The target is the cobalamin biosynthesis protein CbiX from Planctomycetia, possibly a single domain of it. The site is a largely helical surface with adjoining loops, where charged side chains surround a few hydrophobic ones. The binder is a 121-residue nanobody, numbered sequentially along its chain rather than by an antibody scheme.

Target: MTATNAILLIAHGSRRAEANADLNHLAEQIRQRGRYAIVETAYLELAEPDIETGGVRCVERGASQVTLLPYFLSPGVHVREDLIEARETLSKRFPEVAFRVAEPLGRHPLLIDIVEQRAQECEAVEPAHS

Starting nanobody: QVQLQESGGGLVQAGGSLRLSCAASGTISSKYYAGWYRQAPGKEREFVAAITSSGVTRYADSVKGRFTISRDNAKNTVYLQMNSLKPEDTAVYYCAVLLLSPTRSKVKEYWGQGTQVTVSS

Folding the sequences together gives this model.
């Protein structure tokens, strides 16, 4: 019937709450743009919720399709395997919902703009001279 | 703690109807996802229907148009109206509830004991 697409943003997780808060901020910004009404966050370790609980949150909010989106530049082999296993587990639990794993941020062309902007921010600050 | 009790199963002729109920006991103040699953002898348990706390419903293709899931939040009860029953619908039907904690950071899963539905030709 009507497809409702959700994004599950997945970060590594941190014991430091402010590091985890960055992911929640991104989720809220994506929701505010209005293309995705369902955006949830999850963590591989060290923070709640885990990926499976994050998937359940998406489904409970009414998602029929959920993208497990790794918020990493380059996940290692073990992390990629964990994401695939999480997709399989969620798919068995909710056979009525489609789960898929997105490509990581990696080589996305928009990263060029981000890198240049960060560098320019440092260049705008006058260096100290001794 | 939450306990789930299914009722409404039984023997019915093909083409008939049954209404299953799943009553939850205990405190259910959190949002929850509820579903019906069934298991025929010698087969794996399969998904039948589900409903979210906001009323969004999902159905297996084999039951679409014949079965309707609903919920009564005041009674903490989930229903499965089964119409146009076929012998292939014969199975033990299980209710399951997924409760999210108040912060939605944890999930607890509960299952009922099952109720037999037998559809004779």
């Amino acid at each position: 019937m009507t497809a409702t697409n959700a994004i599950l943003l997945i970060a590594h997780g941190s014991r430091r709450a402010e590091a985890n808060a960055d992911l929640n901020h991104l989720a809220e910004q994506i929701r505010q743009r209005g293309r995705y009404a369902i955006v949830e966050t999850a963590y591989l370790e060290l923070a709640e919720p885990d990926i499976e609980t994050g998937g359940v949150r998406c489904v409970e909010r009414g998602a029929s399709q959920v993208t497990l989106l790794p918020y990493f530049l380059s996940p290692g082999v073990h992390v990629r395997e964990d994401l695939i296993e999480a997709r399989e587990t969620l798919s068995k639990r909710f056979p009525e919902v489609a789960f898929r794993v997105a490509e990581p941020l990696g080589r996305h062309p928009l990263l060029i703009d981000i890198v240049e902007q960060r560098a320019q921010e440092c260049e705008a600050v006058e260096p100290a001279h001794s | 703690q939450v306990q789930l009790q299914e009722s409404g199963g039984g023997l019915v002729q093909a083409g008939g109807s049954l209404r299953l109920s799943c009553a939850a006991s205990g405190t259910i103040s959190s949002k929850y996802y509820a579903g019906w699953y069934r298991q025929a002898p010698g087969k794996e348990r399969e998904f039948v229907a589900a409903i979210t706390s906001s009323g969004v419903t999902r159905y297996a293709d084999s039951v679409k148009g014949r079965f309707t899931i609903s919920r009564d939040n005041a009674k903490n009860t989930v229903y499965l109206q089964m119409n146009s029953l076929k012998p292939e619908d014969t199975a033990v039907y299980y209710c399951a509830v997924l409760l999210l904690s108040p912060t939605r950071s944890k999930v607890k899963e509960y299952w009922g004991q099952g109720t037999q539905v037998t559809v004779s030709s």

Every structure and outcome here comes from computation, and nothing has been measured at the bench. Each candidate makes replacements in the running best, initially the starting nanobody, and is compared with it.

Problem: The first candidate combines K106H and V107N in CDR3. What follows for binding?

Solution: The pair is predicted to impair binding severely. Lys106 forms a salt bridge with target Glu48, and Val107 rests against target Val56. Histidine is mostly uncharged and asparagine is polar, so either could be responsible. The variant has no reliable pose.

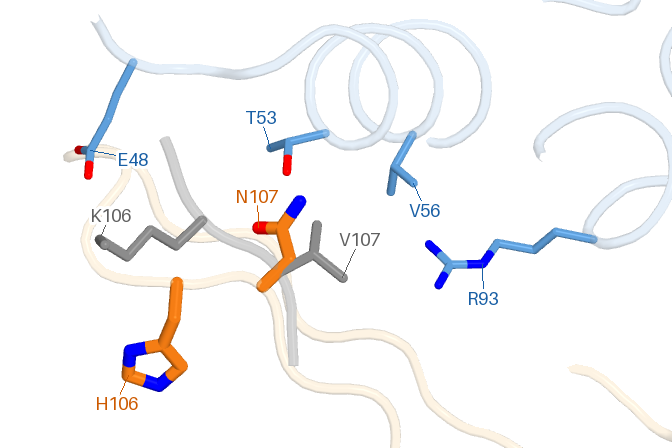
K106H and V107N overlaid on the earlier pose near target Glu48 and Val56, with old side chains gray, new ones orange and target residues blue. Each close-up shows one of several predicted models, with close polar atoms joined by dashes; the discussion ignores those that don't recur across predictions.

Problem: How does K31S in CDR1 fare?

Solution: It is predicted to be beneficial, and joins the running best. Lysine and serine both only graze target Glu60, so the contacts do not explain the gain.

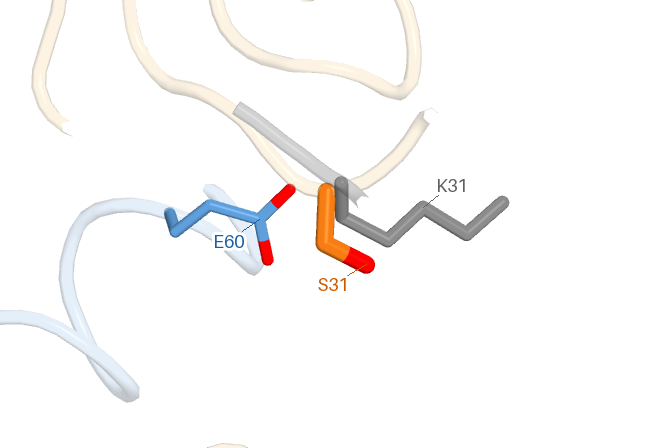
K31S beside target Glu60.

Problem: What comes of pairing Y32G in CDR1 with T103F in CDR3?

Solution: A strongly deleterious effect is predicted, with no dependable pose. Tyr32 only brushes target Glu60, and Thr103 has no lasting target contact. Glycine might loosen its loop, or phenylalanine might crowd its surroundings, but the two cannot be separated.

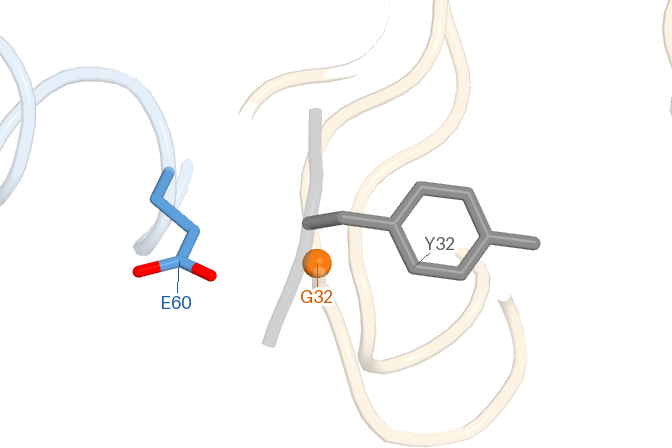
Y32G near target Glu60.

Problem: Y33A puts alanine in CDR1. What is the effect?

Solution: Binding is predicted to be badly impaired. Tyr33 lies against target Val59 and Phe94 and hydrogen-bonds to target Glu96. Alanine offers neither ring nor hydroxyl, which probably explains why the model finds no convincing pose.

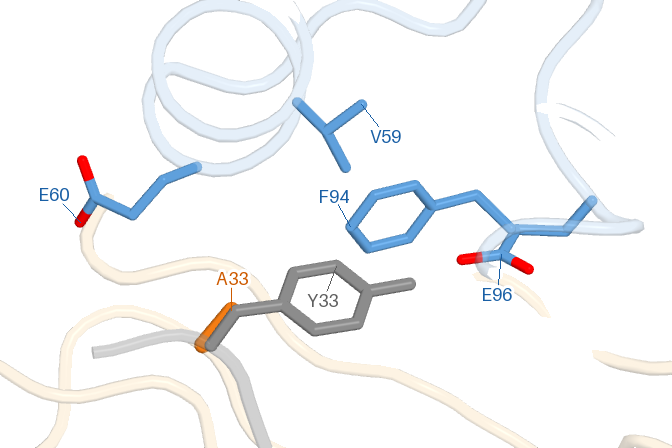
Y33A overlaid on the earlier pose, with target Val59, Glu60, Phe94 and Glu96.

Problem: What does R104W do in CDR3?

Solution: It is predicted to be highly deleterious. Arg104 forms a salt bridge with target Glu60 and both packs against and hydrogen-bonds to target Arg57, despite the nearby positive charges of target Arg57 and Arg61. Tryptophan would relieve that repulsion but forfeit the salt bridge, apparently a poor trade. Its pose is uncertain.

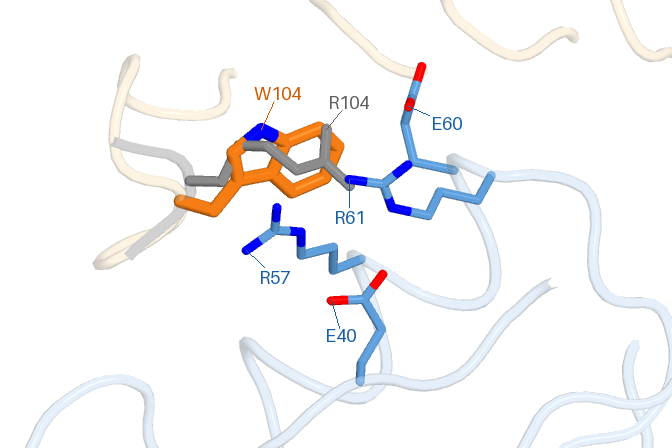
R104W with target Arg57, Glu60 and Arg61.

Problem: How does S105G in CDR3 compare?

Solution: The prediction is a large impairment of binding. Ser105 touches and hydrogen-bonds to target Glu48. Glycine removes the side chain and frees the backbone, either of which could account for the lack of a settled pose.

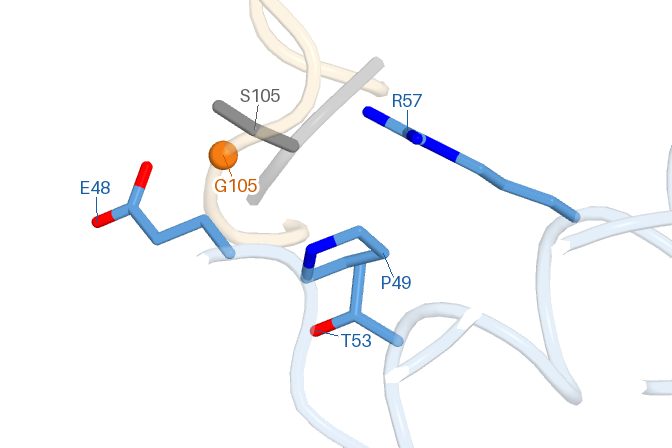
S105G near target Glu48 and Pro49.

Problem: A candidate carries S54D in CDR2 and L98Y in CDR3. How does it do?

Solution: Together they are predicted to improve binding, and both enter the running best. Position 54 makes no persistent target contact with either residue. Tyr98, like leucine, sits against target Arg93 and Phe94, where a ring could suit both partners. Elsewhere, binder Tyr37 gains a hydrogen bond to target Glu96, and binder Arg58 takes over from binder Val56 against target Gly62. Neither replacement can be credited alone.

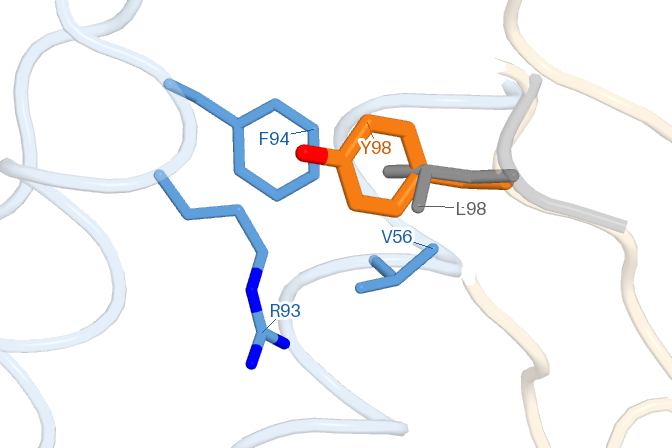
L98Y with target Val56, Arg93 and Phe94.

Problem: What happens with S105R in CDR3?

Solution: It is predicted to be severely deleterious. Serine hydrogen-bonds to target Glu48, and arginine might seem a natural partner for that acid, yet no reliable pose emerges. Taken with the glycine result, this suggests that the position needs a side chain, but a small one.

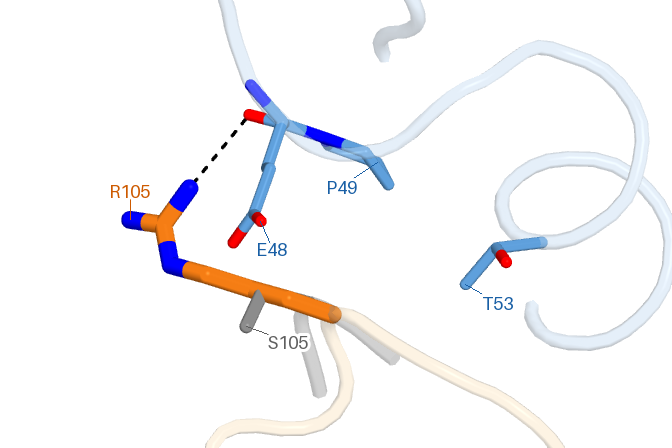
S105R near target Glu48, Pro49 and Thr53.

Problem: How does Y98I in CDR3 affect binding?

Solution: Isoleucine is predicted to impair it. It still meets target Arg93 and Phe94, but binder Arg58 loses its contact with target Gly62 and its hydrogen bond to the backbone of target Ala63. A new backbone hydrogen bond from binder Thr103 to target Arg57 seems not to compensate. The flat ring may seat the nanobody better than a branched chain does.

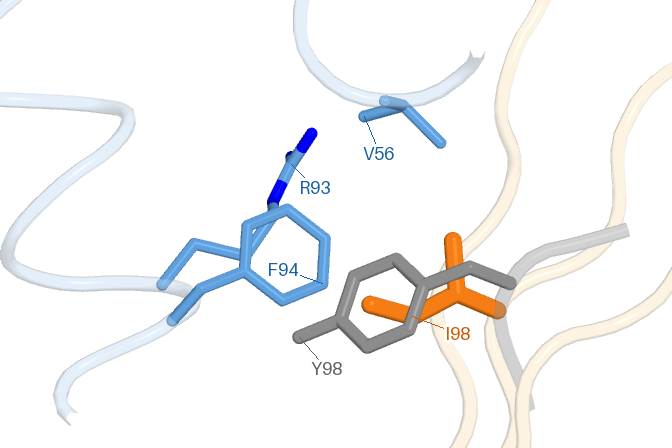
Y98I with target Val56, Arg93 and Phe94.

Problem: What results from R58L in CDR2 together with R104Q in CDR3?

Solution: Predicted binding is greatly impaired, and the pose is unresolved. Arg58 hydrogen-bonds to the backbone of target Gly62 and Ala63 and leans on target Glu96, while Arg104 pairs with target Glu60. Leucine's side chain cannot make hydrogen bonds, and glutamine cannot make a salt bridge. Either loss could matter.

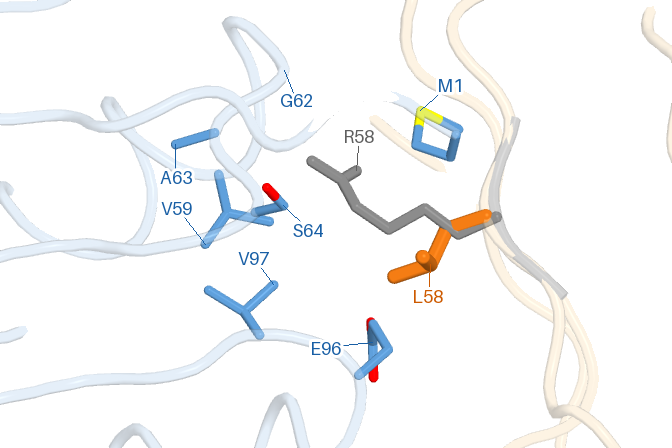
R58L overlaid on the earlier pose, with target Gly62, Ala63 and Glu96.

Problem: What does R104S do on its own in CDR3?

Solution: This replacement is predicted to be strongly deleterious. Serine hardly reaches target Arg57, and the salt bridge to target Glu60 is gone. Since both bulky and small neutral residues fare badly, arginine's combination of reach and charge probably matters.

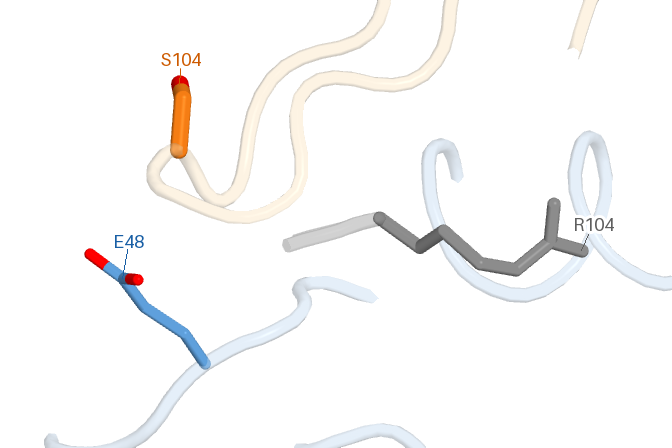
R104S with target Glu48, showing the old binder overlaid on the new pose.

Problem: What is the outcome of V56F in the binder's CDR2?

Solution: It is predicted to impair binding sharply. The valine has no stable target contact, whereas phenylalanine presses on target Gly62. Binder Arg58 loses that same contact, binder Tyr33 leaves target Glu60, and binder Tyr37 loses its hydrogen bond to target Glu96. The added bulk appears to displace more useful interactions.

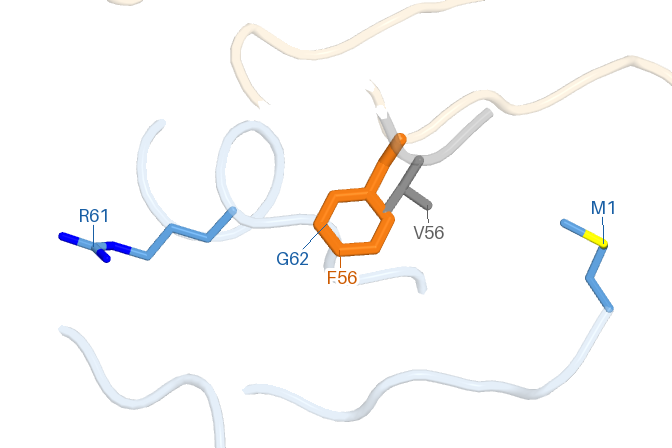
Binder V56F near target Arg61 and Gly62.

Problem: How do L99D and V107F fare together in CDR3?

Solution: The combination is predicted to be beneficial and becomes the running best. Position 99 has no regular target contact before or after. Val107 touches target Thr53 and Val56, and phenylalanine extends this to target Glu52 and Arg93, although binder Arg104 loses contacts with target Arg57. Broader packing is a plausible cause, but Asp99 may also contribute.

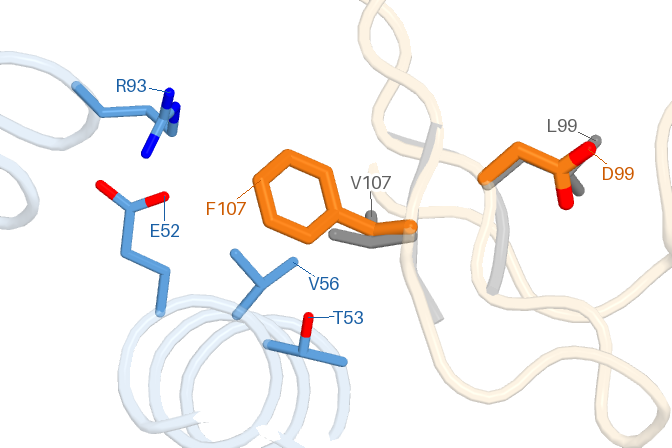
V107F and L99D, with target Glu52, Thr53, Val56 and Arg93.

Problem: What follows from Y33E in CDR1 with Y98V in CDR3?

Solution: The model predicts a heavily deleterious effect and gives no trustworthy pose. Both tyrosines contact target Phe94, and glutamate at 33 would bring negative charge close to target Glu60 and Glu96. The result fits the earlier single replacements at these positions, without showing which loss dominates.

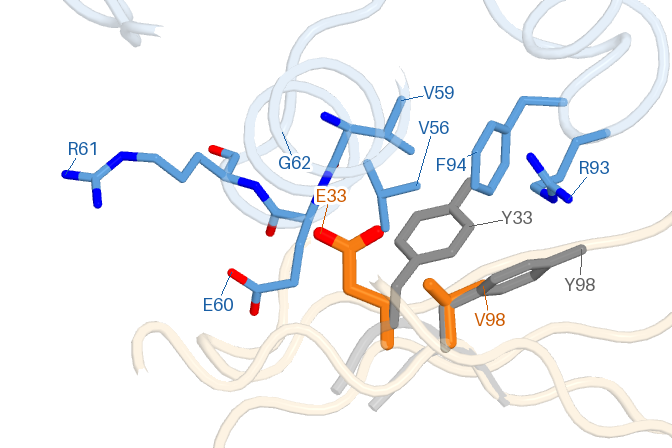
Y33E and Y98V overlaid on the earlier pose, with target Val59, Glu60, Arg93 and Phe94.

Problem: What does K106R do in CDR3?

Solution: It is predicted to be neutral, so lysine stays. In the running best, Lys106 forms a salt bridge with target Asp50, whereas arginine merely skims target Thr53. Binder Arg104 regains a backbone hydrogen bond to target Arg57, while binder Tyr37 loses packing against target Glu96. That particular salt bridge seems dispensable.

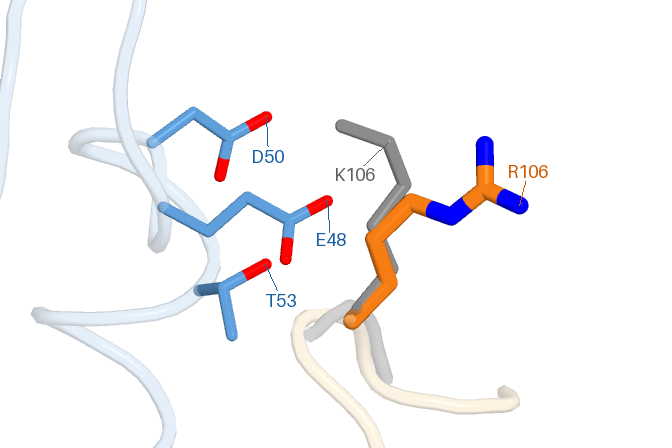
K106R near target Glu48, Asp50 and Thr53.

Problem: How does S53Q in CDR2 do alongside L100V in CDR3?

Solution: Binding is predicted to be much impaired. Ser53 hydrogen-bonds to target Glu60 through both side chain and backbone, but glutamine scarcely touches it. Val100 keeps leucine's partners, target Val56, Arg57 and Glu60, while binder Tyr37 loses packing against target Glu96. The missing hydrogen bonds are the likelier cause, though the shorter valine may share the blame.

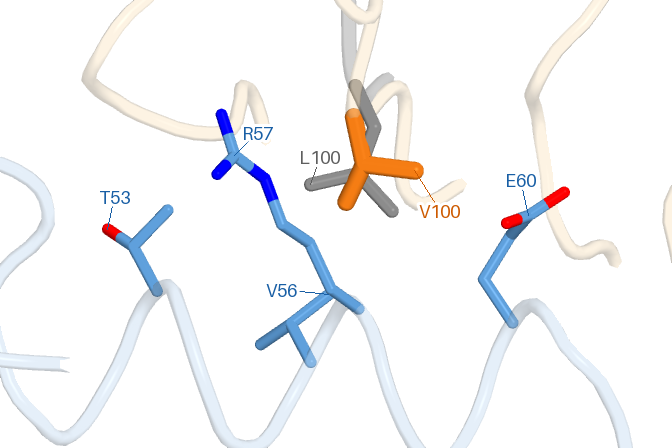
L100V with target Val56, Arg57 and Glu60.

Problem: What is the effect of S105T in CDR3?

Solution: Threonine is predicted to improve binding and is carried forward. It keeps serine's packing against target Glu48 but not the hydrogen bond. Binder Arg104 recovers its packing and backbone hydrogen bond with target Arg57, while binder Ser53 loses its backbone bond to target Glu60. Considering glycine and arginine too, a compact side chain that steadies the loop seems more important here than hydrogen bonding.

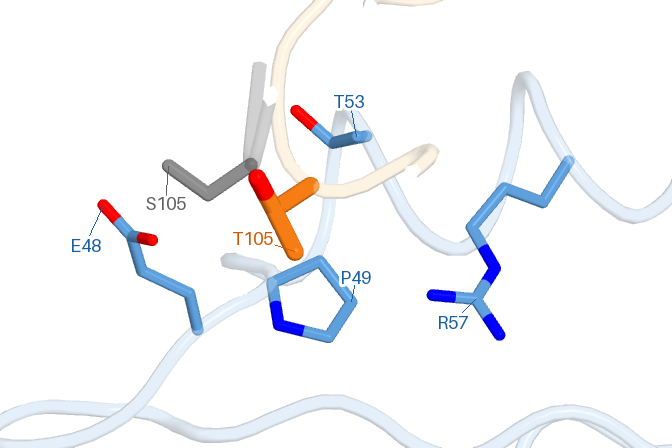
S105T with target Glu48, Pro49, Thr53 and Arg57.

The best design overall carries K31S, S54D, L98Y, L99D, S105T and V107F. It is predicted to improve greatly on the starting nanobody's binding, and its interface is modelled with confidence.

Final nanobody: QVQLQESGGGLVQAGGSLRLSCAASGTISSSYYAGWYRQAPGKEREFVAAITSDGVTRYADSVKGRFTISRDNAKNTVYLQMNSLKPEDTAVYYCAVYDLSPTRTKFKEYWGQGTQVTVSS

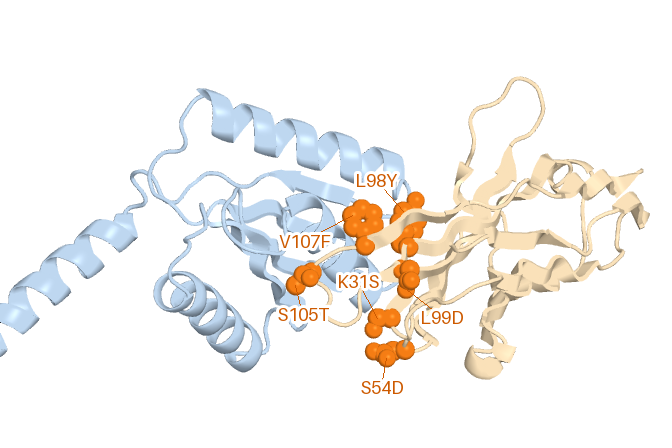
The final complex, with the target pale blue, the binder pale orange and side chains that differ from the start as orange spheres.

The predictions favor a binder that covers the target's hydrophobic residues with aromatic rings: Tyr33 on target Val59 and Phe94, Tyr98 on target Phe94 and Arg93, and probably Phe107 on target Val56, beside binder Leu100. They also favor partners for the target's acids. Binder Arg104 and Ser53 engage target Glu60, binder Tyr33, Tyr37 and Arg58 meet target Glu96, and a compact Thr105 sits against target Glu48. Position 106 accepts lysine or arginine, and binder Glu109 pairs with target Arg93, though it is never varied.

The predictions weigh against removing the ring at binder position 33 or 98, neutralizing 104, placing glycine or arginine at 105, and adding bulk at 56. Changes to binder Ser53, Arg58 and Leu100 also look risky, although these appear only in paired replacements.